# Fitting a nanobody to an acidic surface with hydrophobic patches

This site on a VCBS repeat-containing protein from a Flavobacteriaceae bacterium posed a mixed chemical problem. Its loops were rich in aspartate and glutamate, yet aromatic rings and a methionine lay among them. A binder had to cover these nonpolar groups without stranding the neighbouring charges away from water.

Target sequence: MRKLFTLLLIPVSFFSQDIEITQPDFRDVELANKHSDIIKIYAWYDSLGKNTLIMTADRNCGDMRDEYCDLRAYHYTGKNKLLWDIKDYAEDQYGMFLNDIEFSDVDSDGIVEISILYQLGADDIYSVKLIMHENGKKYAIRGKTGFDYRDRCVYDYDMFGRNSFEYAKNSFRNHALGLFSDAYNCYSD

Starting nanobody: QVQLVESGGGLVQAGGSLRLSCAVSGRTFGNAALGWFRQAPGKEREFVATIRWGRGKTLYADSVKGRFTISRDTAKNMVFLQMNSLKIEDTALYYCAVLSPRFNTLRPDPEAYDYWGQGTQVTVSS

Here is the predicted structure of the unmutated complex.
């Protein structure tokens, strides 16, 4: 499995054969001036050239640190050309939370896959998504996880609906399902 | 806003018992979990125990297993820490805290907890 490492605060390079993901200060990123409410910036070089992922969110719609009203991501490549974006919104009674961002090159083509895992609420049973992007193509797993009031695990997902993994490379499908299961499968708890 | 108020601290002899309470008020989440941490003077904050609100699943630090029991009363919005066989090294300020809803497993690291009470002092004497 090819995993890319993300480092805190100041960019730190690993000397390796793998693609290095950095987290630059937003003040050092020209594209940051186009966005408000930035929560994360990632940068890397791969076969598409220079890449910048900017994540933004409307904060403070609830009581918790990192409880978001919305979540957006913008992937720029080359001469600051927007390759893809996503947005999603919290459900009425609870905010959304970002669970993980994972970078990979599981098909060894030198183009990074970005997997964003997030929950759309925090009720007993809540909706969760994994959104994977590679080279402008989007794949999604949509599901539910949690425990009912009898303390039974509820875990359900669909990866064959819209933006389906059905016709994705096996490596993408297997990697995404592994990430999703590790994050949300309460039967393994 | 979530509010956490600890109580039940005090002075107790080694080998004795004490029960801490944490009153929880304000907004809570359906997937809530609450924990106890402690901090002795000059030391880092140390994990003690955490409990899932709905499910009642628990996690304990090795240093307290078998001696401490975390529990909750969902009708009264209370979390408890029953401390038995107390040792001098259990002397600390004890905090109640709320696990971030973004973690669906119980965590011992303080960085996973988003809201903290003011603490209640436990002093164990010989």
């Amino acid at each position: 499995m090819r995993k890319l490492f993300t480092l805190l605060l100041i960019p730190v390079s690993f000397f390796s054969q793998d693609i290095e993901i950095t987290q630059p200060d937003f003040r050092d990123v020209e594209l940051a001036n186009k966005h408000s409410d930035i929560i994360k910036i990632y940068a890397w070089y791969d076969s598409l050239g220079k890449n910048t992922l900017i994540m933004t969110a409307d904060r403070n719609c609830g009581d918790m640190r990192d409880e978001y009203c919305d979540l957006r991501a913008y992937h720029y490549t080359g001469k600051n050309k927007l390759l893809w974006d996503i947005k999603d919104y919290a459900e009425d009674q609870y905010g959304m939370f970002l669970n993980d961002i994972e970078f990979s090159d599981v098909d060894s083509d030198g183009i990074v896959e970005i997997s964003i895992l997030y929950q759309l609420g925090a009720d007993d049973i809540y909706s969760v998504k994994l959104i994977m992007h590679e080279n402008g193509k989007k794949y999604a797993i949509r599901g539910k996880t949690g425990f009912d009031y009898r303390d039974r695990c509820v875990y359900d997902y669909d990866m064959f609906g819209r933006n389906s993994f059905e016709y994705a490379k096996n490596s993408f499908r297997n990697h995404a399902l592994g990430l999703f299961s590790d994050a949300y499968n309460c039967y393994s708890d | 806003q979530v509010q956490l108020v600890e109580s039940g601290g005090g002075l107790v002899q080694a080998g004795g018992s004490l029960r801490l309470s944490c009153a929880v008020s304000g907004r809570t989440f359906g997937n809530a979990a609450l924990g106890w941490f402690r901090q002795a003077p000059g030391k880092e904050r140390e994990f003690v125990a955490t409990i899932r609100w709905g499910r009642g699943k628990t996690l304990y630090a090795d240093s307290v297993k078998g001696r401490f029991t975390i529990s909750r009363d969902t009708a009264k919005n209370m979390v408890f820490l029953q401390m038995n066989s107390l040792k001098i090294e259990d002397t600390a300020l004890y905090y109640c805290a709320v696990l971030s809803p973004r973690f669906n497993t119980l965590r011992p690291d303080p960085e996973a907890y988003d809201y903290w009470g003011q603490g209640t002092q436990v002093t164990v004497s010989s």

Every structure and outcome below came from computation, and none was checked at the bench. Residues are numbered sequentially along each chain, without an antibody numbering scheme. Each round edited the template, meaning the best design so far, and was judged against it.

## CDR1 and the middle of CDR3

In round 1, F29→L with N31→T in the binder's CDR1 was predicted to be strongly deleterious. F29 had rested against target M64, E67, Y94, F97 and A122, while N31 had met target A122 and Y126, with a backbone hydrogen bond to A122. The variant could not be placed reliably, so either the smaller nonpolar surface at 29 or the branching at 31 may have been responsible.

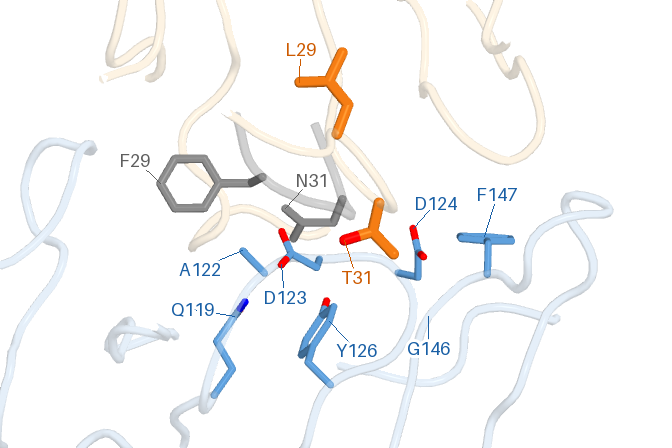
F29→L and N31→T near target A122, D123 and Y126, with old side chains gray, new ones orange and target residues blue. In every panel, a dashed line is a polar contact in that particular model; the discussion ignores those that don't recur across predictions.

Round 2 paired S100→G with R102→L in CDR3, for a large predicted loss. S100 had only grazed target F97, whereas R102 had lain against that ring and hydrogen-bonded through its backbone to target N99. No dependable complex emerged. Glycine may have loosened the loop, or leucine may have replaced arginine's long chain poorly.

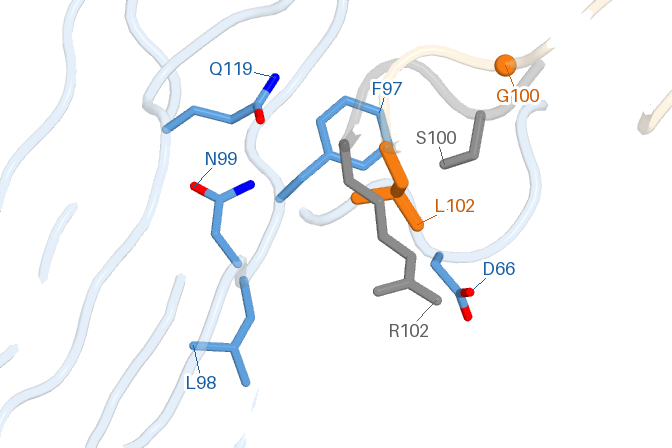
S100→G and R102→L beside target F97, L98 and N99.

R27→K and F29→H, in round 3, were predicted to diminish binding sharply. Binder R27 had formed a salt bridge with target E67 and a hydrogen bond to the backbone of target Q93. Lysine kept the charge but offered fewer hydrogen-bond donors, and histidine made the ring at 29 smaller and more polar. With the binding mode left uncertain, neither could be singled out.

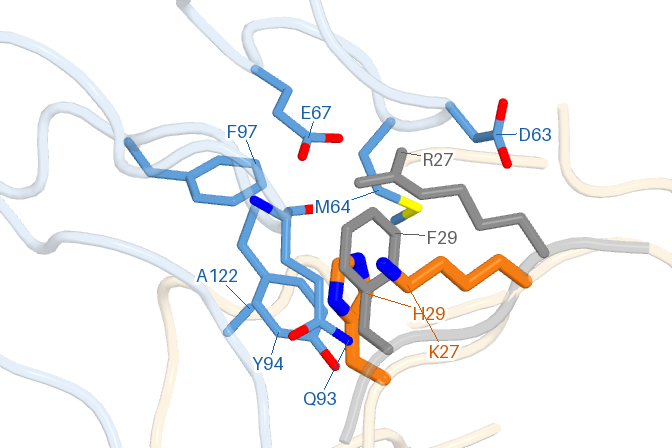
R27→K and F29→H among target M64, E67, Q93 and Y94.

For round 4, R102→Y with Y113→F, the predicted effect was strongly negative. The binder's Y113 had scarcely reached target R65, making the replacement of R102 over target F97 the likelier cause. That remained an inference, since the edits came together and gave no trustworthy structure.

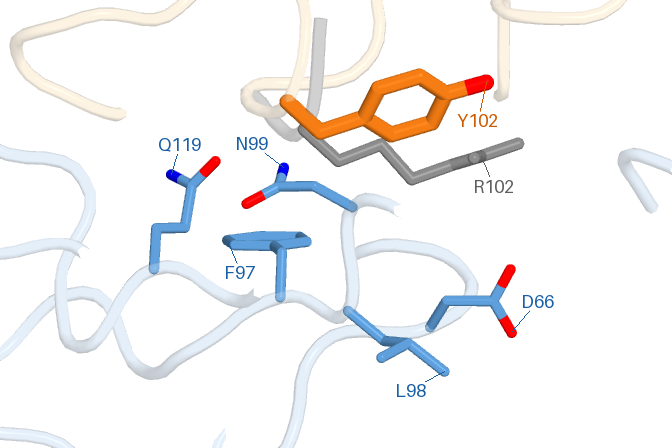
R102→Y near target D66, F97 and N99.

## The tip and flanks of CDR3

Round 5 tested N104→V alone, and it was predicted to be beneficial. The asparagine had hydrogen-bonded to the backbone of target A183; valine instead nestled against target T145, Y184 and C186. Covering this largely nonpolar patch was apparently worth more than the lost bond. Binder Y115 also gained a hydrogen bond to the backbone of target R65. The variant became the template.

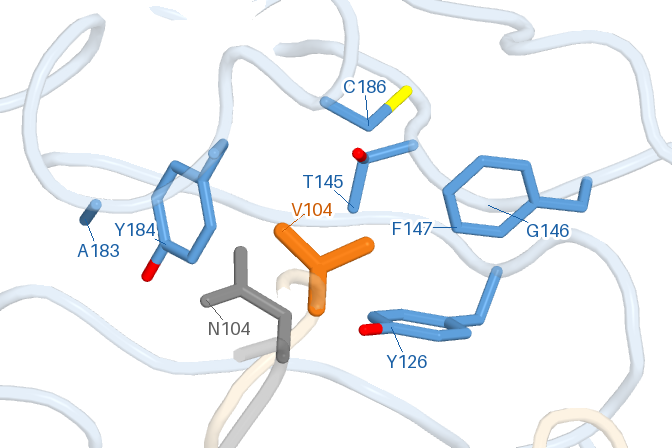
N104→V among target T145, A183, Y184 and C186.

With P101→V and Y115→K, the round 6 design was predicted to bind far more weakly. P101 had touched target F97 and made a backbone hydrogen bond to target Q119. Y115 had covered target M64 and bonded to the backbone of target D63 and R65. The model found no convincing arrangement, possibly because the loop had lost proline's rigidity, tyrosine's ring or both.

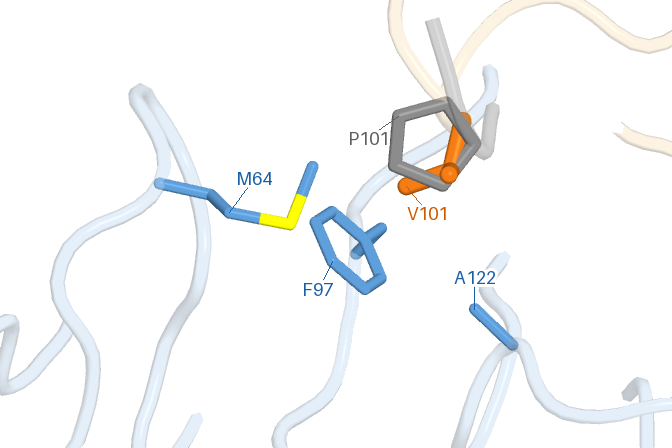
P101→V near target M64, F97 and A122.

## The loops facing target M64 and A122

Round 7 combined F29→Y and T105→F, and the predicted effect was negative. Y29 kept its contacts with target M64 and Y94 and added hydrogen bonds to target E67 and the D63 backbone. F105 reached target C186 as well as D189. However, binder R27 lost its salt bridge to target E67, and binder V104 left target T145. The new contacts may not have repaid those they displaced.

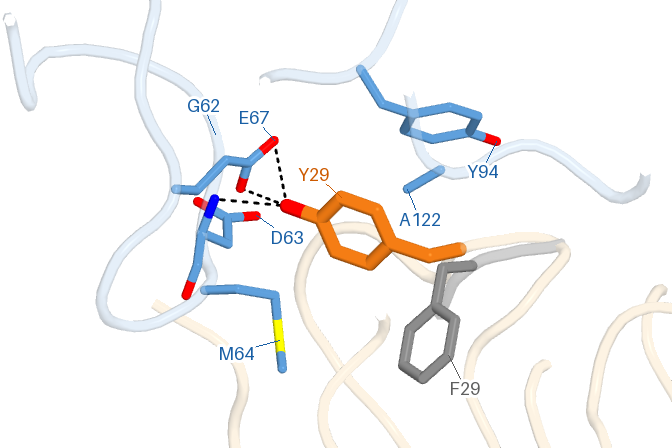
F29→Y among target D63, M64, E67 and Y94.

N31→G with Y115→R gave a predicted loss in round 8. N31 had brushed target A122, D123, D124 and Y126, while glycine made no lasting contact, and neighbouring binder G30 lost its backbone bond to target A122. R115 still reached target D63 and M64 but dropped the bond to target R65. Either change could have loosened the fit.

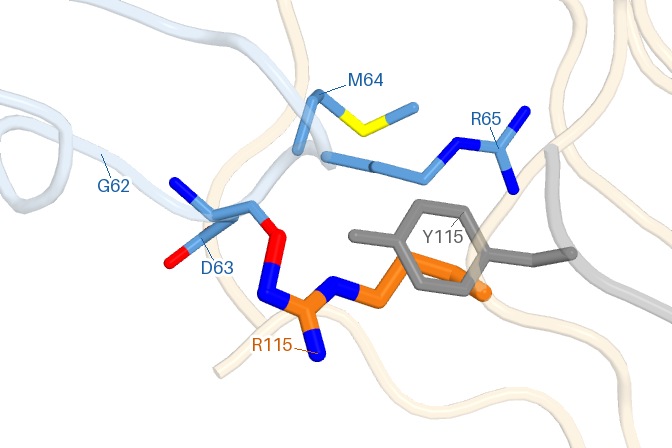
Y115→R beside target D63, M64 and R65.

Round 9 made only R27→Y, which was predicted to be severely deleterious. Arginine had touched target M64 while engaging target E67 and the Q93 backbone. Tyrosine could not supply the salt bridge, and the variant had no credible docking, suggesting that this acidic corner needed arginine's charge and reach.

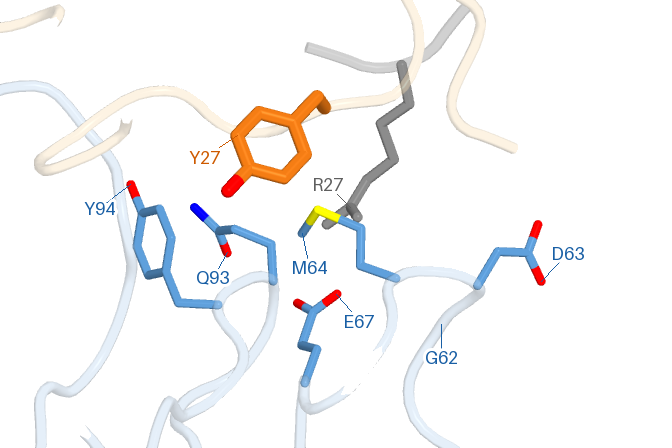
R27→Y near target M64, E67 and Q93.

A large predicted loss followed P101→I in round 10. The complex could no longer be modelled with confidence, although isoleucine was nonpolar enough to suit target F97. As with valine earlier, a branched side chain may have disturbed the backbone shape that proline held for bonding to target Q119.

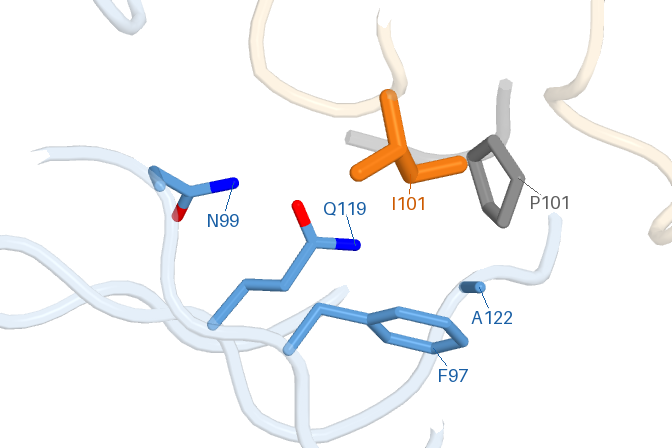
P101→I beside target F97, Q119 and A122.

In round 11, N31→Q was predicted to diminish binding greatly. The edit added just one methylene, yet left the binder's position unresolved. N31's light contacts around target D123 did not explain so large an effect; there may have been little room, or asparagine may have helped shape CDR1.

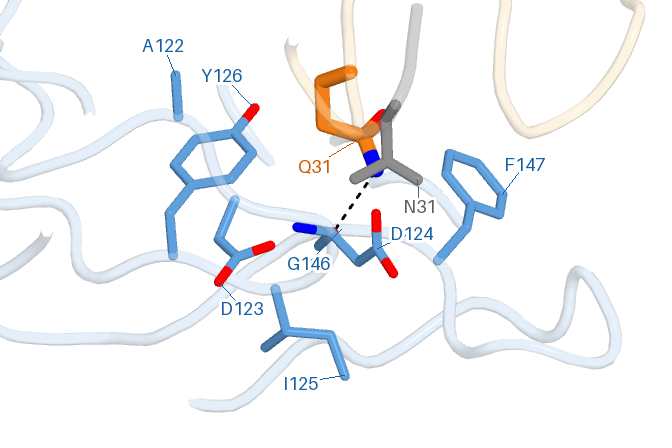
N31→Q near target A122, D123, D124 and Y126.

Round 12, F29→M with R52→L, was also predicted to bind much more weakly. It removed the ring facing target M64 and Y94, along with a CDR2 arginine that had touched target F147 and formed a salt bridge with target D189. No reliable structure was available to apportion the loss.

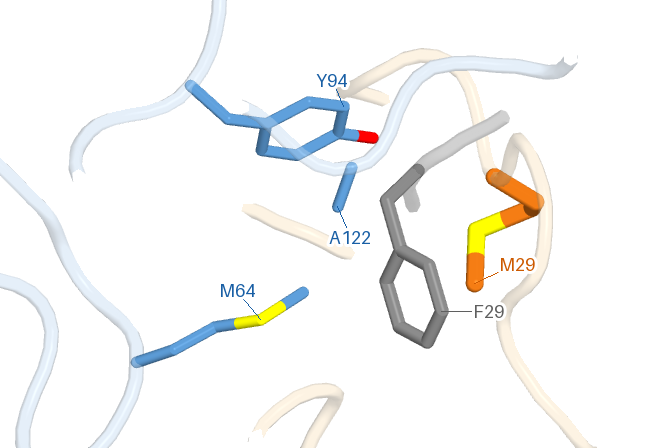
F29→M near target M64, Y94 and A122.

## The aspartates around target F147

G30→R with T105→R was predicted to boost binding in round 13. G30 had offered only a backbone bond to target A122. R30 shifted that bond to target D123, formed salt bridges with target D124 and D151, and bonded to the backbone of target F147 and D148. R105 kept threonine's contact with target D189 and added hydrogen bonds to the backbone of target D182 and N185. Both arginines plausibly suited these acidic surroundings, though their contributions were not separated. Both entered the template.

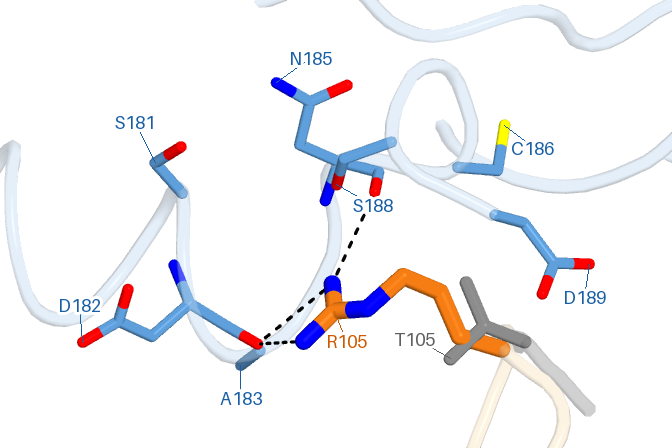
T105→R among target D182, N185 and D189.

Round 14 tried N31→L, and the predicted effect was strongly negative. In this template N31 had hydrogen-bonded to target D123 and D124 and touched target F147. Leucine held no steady contact, binder R27 lost target E67, and binder F29 lost target M64. Since glutamine had also fared badly, CDR1 seemed to depend on asparagine's length as well as its polarity.

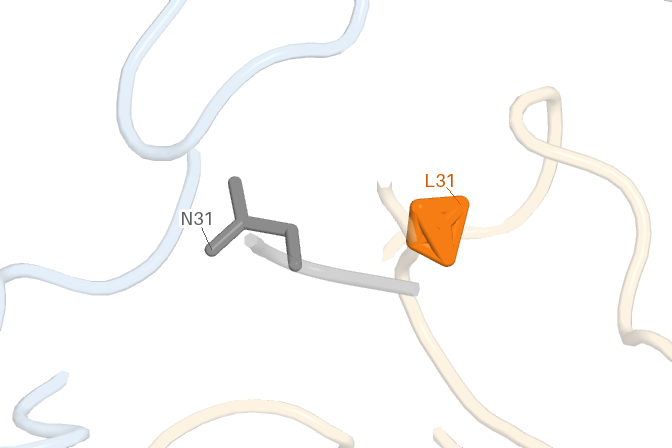
N31→L, with the old binder superimposed on the new pose.

Round 15 brought R55→G and V104→I, with a predicted gain. In CDR2, glycine gave up arginine's side-chain contact with target D151 but bonded to it through its own backbone. I104 retained valine's contacts with target F147, Y184 and C186 and extended to target Y126, while binder R30 settled against target F147 and D148. Fuller coverage of the aromatic patch was a plausible cause, although removing R55 may also have helped. This design became the template.

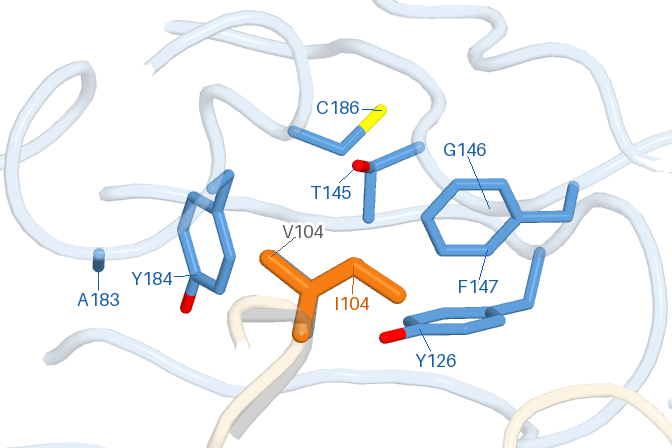
V104→I among target Y126, F147, Y184 and C186.

## CDR1 beside target Y94

In round 16, T28→I with F29→W was predicted to be neutral. T28 had only skimmed target Y94, and isoleucine found no consistent partner. W29 kept contact with target M64, Y94 and D123 but lost A122, so the larger ring covered no new residue. The template was retained.

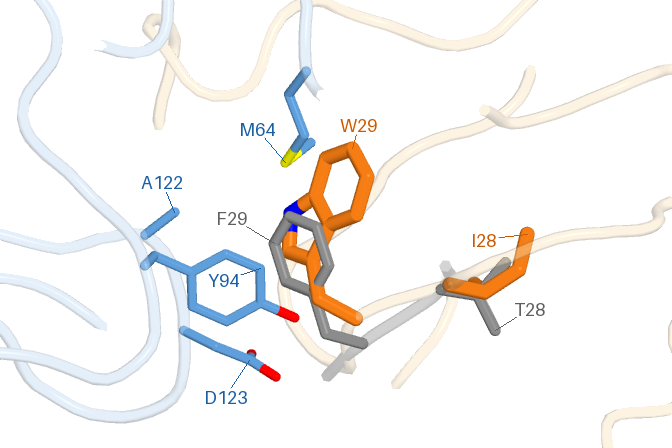
T28→I and F29→W near target M64, Y94, A122 and D123.

F29→W alone, in round 17, left predicted binding essentially unchanged. Tryptophan touched target M64 and D123 while losing Y94 and A122. The site apparently tolerated a larger ring without rewarding it, and comparison with round 16 suggested that T28→I had mattered little. The template kept F29.

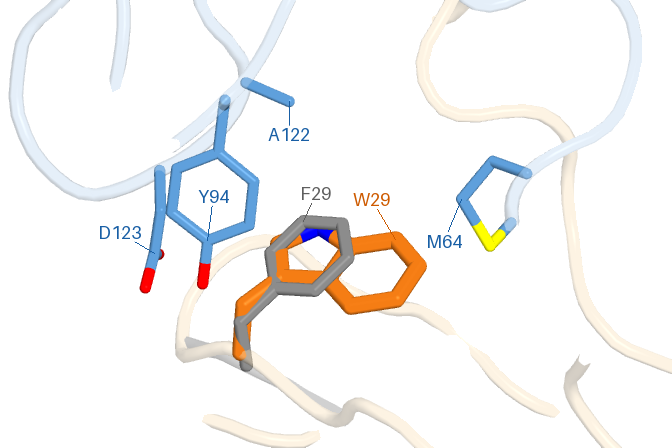
F29→W beside target M64, Y94, A122 and D123.

## The whole interface

The best design was that of round 15, carrying G30→R, R55→G, N104→I and T105→R. Its interface was modelled with confidence, and it was predicted to bind far more tightly than the starting nanobody.

Best design: QVQLVESGGGLVQAGGSLRLSCAVSGRTFRNAALGWFRQAPGKEREFVATIRWGGGKTLYADSVKGRFTISRDTAKNMVFLQMNSLKIEDTALYYCAVLSPRFIRLRPDPEAYDYWGQGTQVTVSS

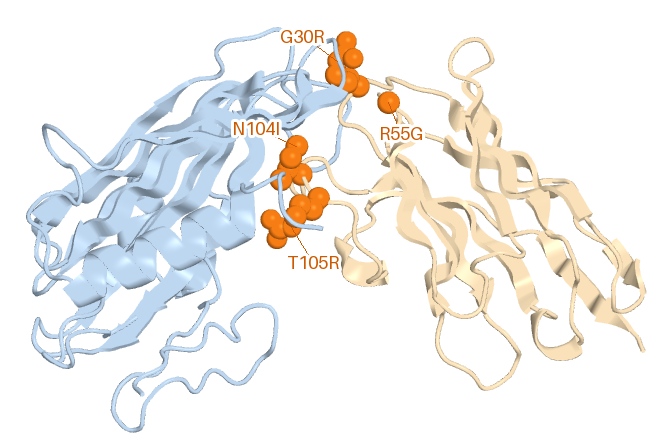
The whole complex, with the target pale blue, the binder pale orange and side chains that differ from the start as orange spheres.

The predictions favored arginines facing the target's acidic loops and backbone oxygens: binder R27 at target D63 and E67, R30 at target D124 and D151, and R105 by target D182 and N185. They also favored nonpolar cover for its hydrophobic patches, with phenylalanine or tryptophan at binder 29 against target M64, and a branched aliphatic residue at binder 104 against target Y126, F147, Y184 and C186. Binder 55 needed no side chain in this setting.

The models further favored keeping binder N31 beside target D123 and P101 over target F97. Binder R52, R102 and Y115 also appeared worth keeping, although they were only changed alongside other residues. The clearest things to avoid were tyrosine at binder 27, glutamine or leucine at 31, and isoleucine at 101, each of which alone brought a large predicted loss.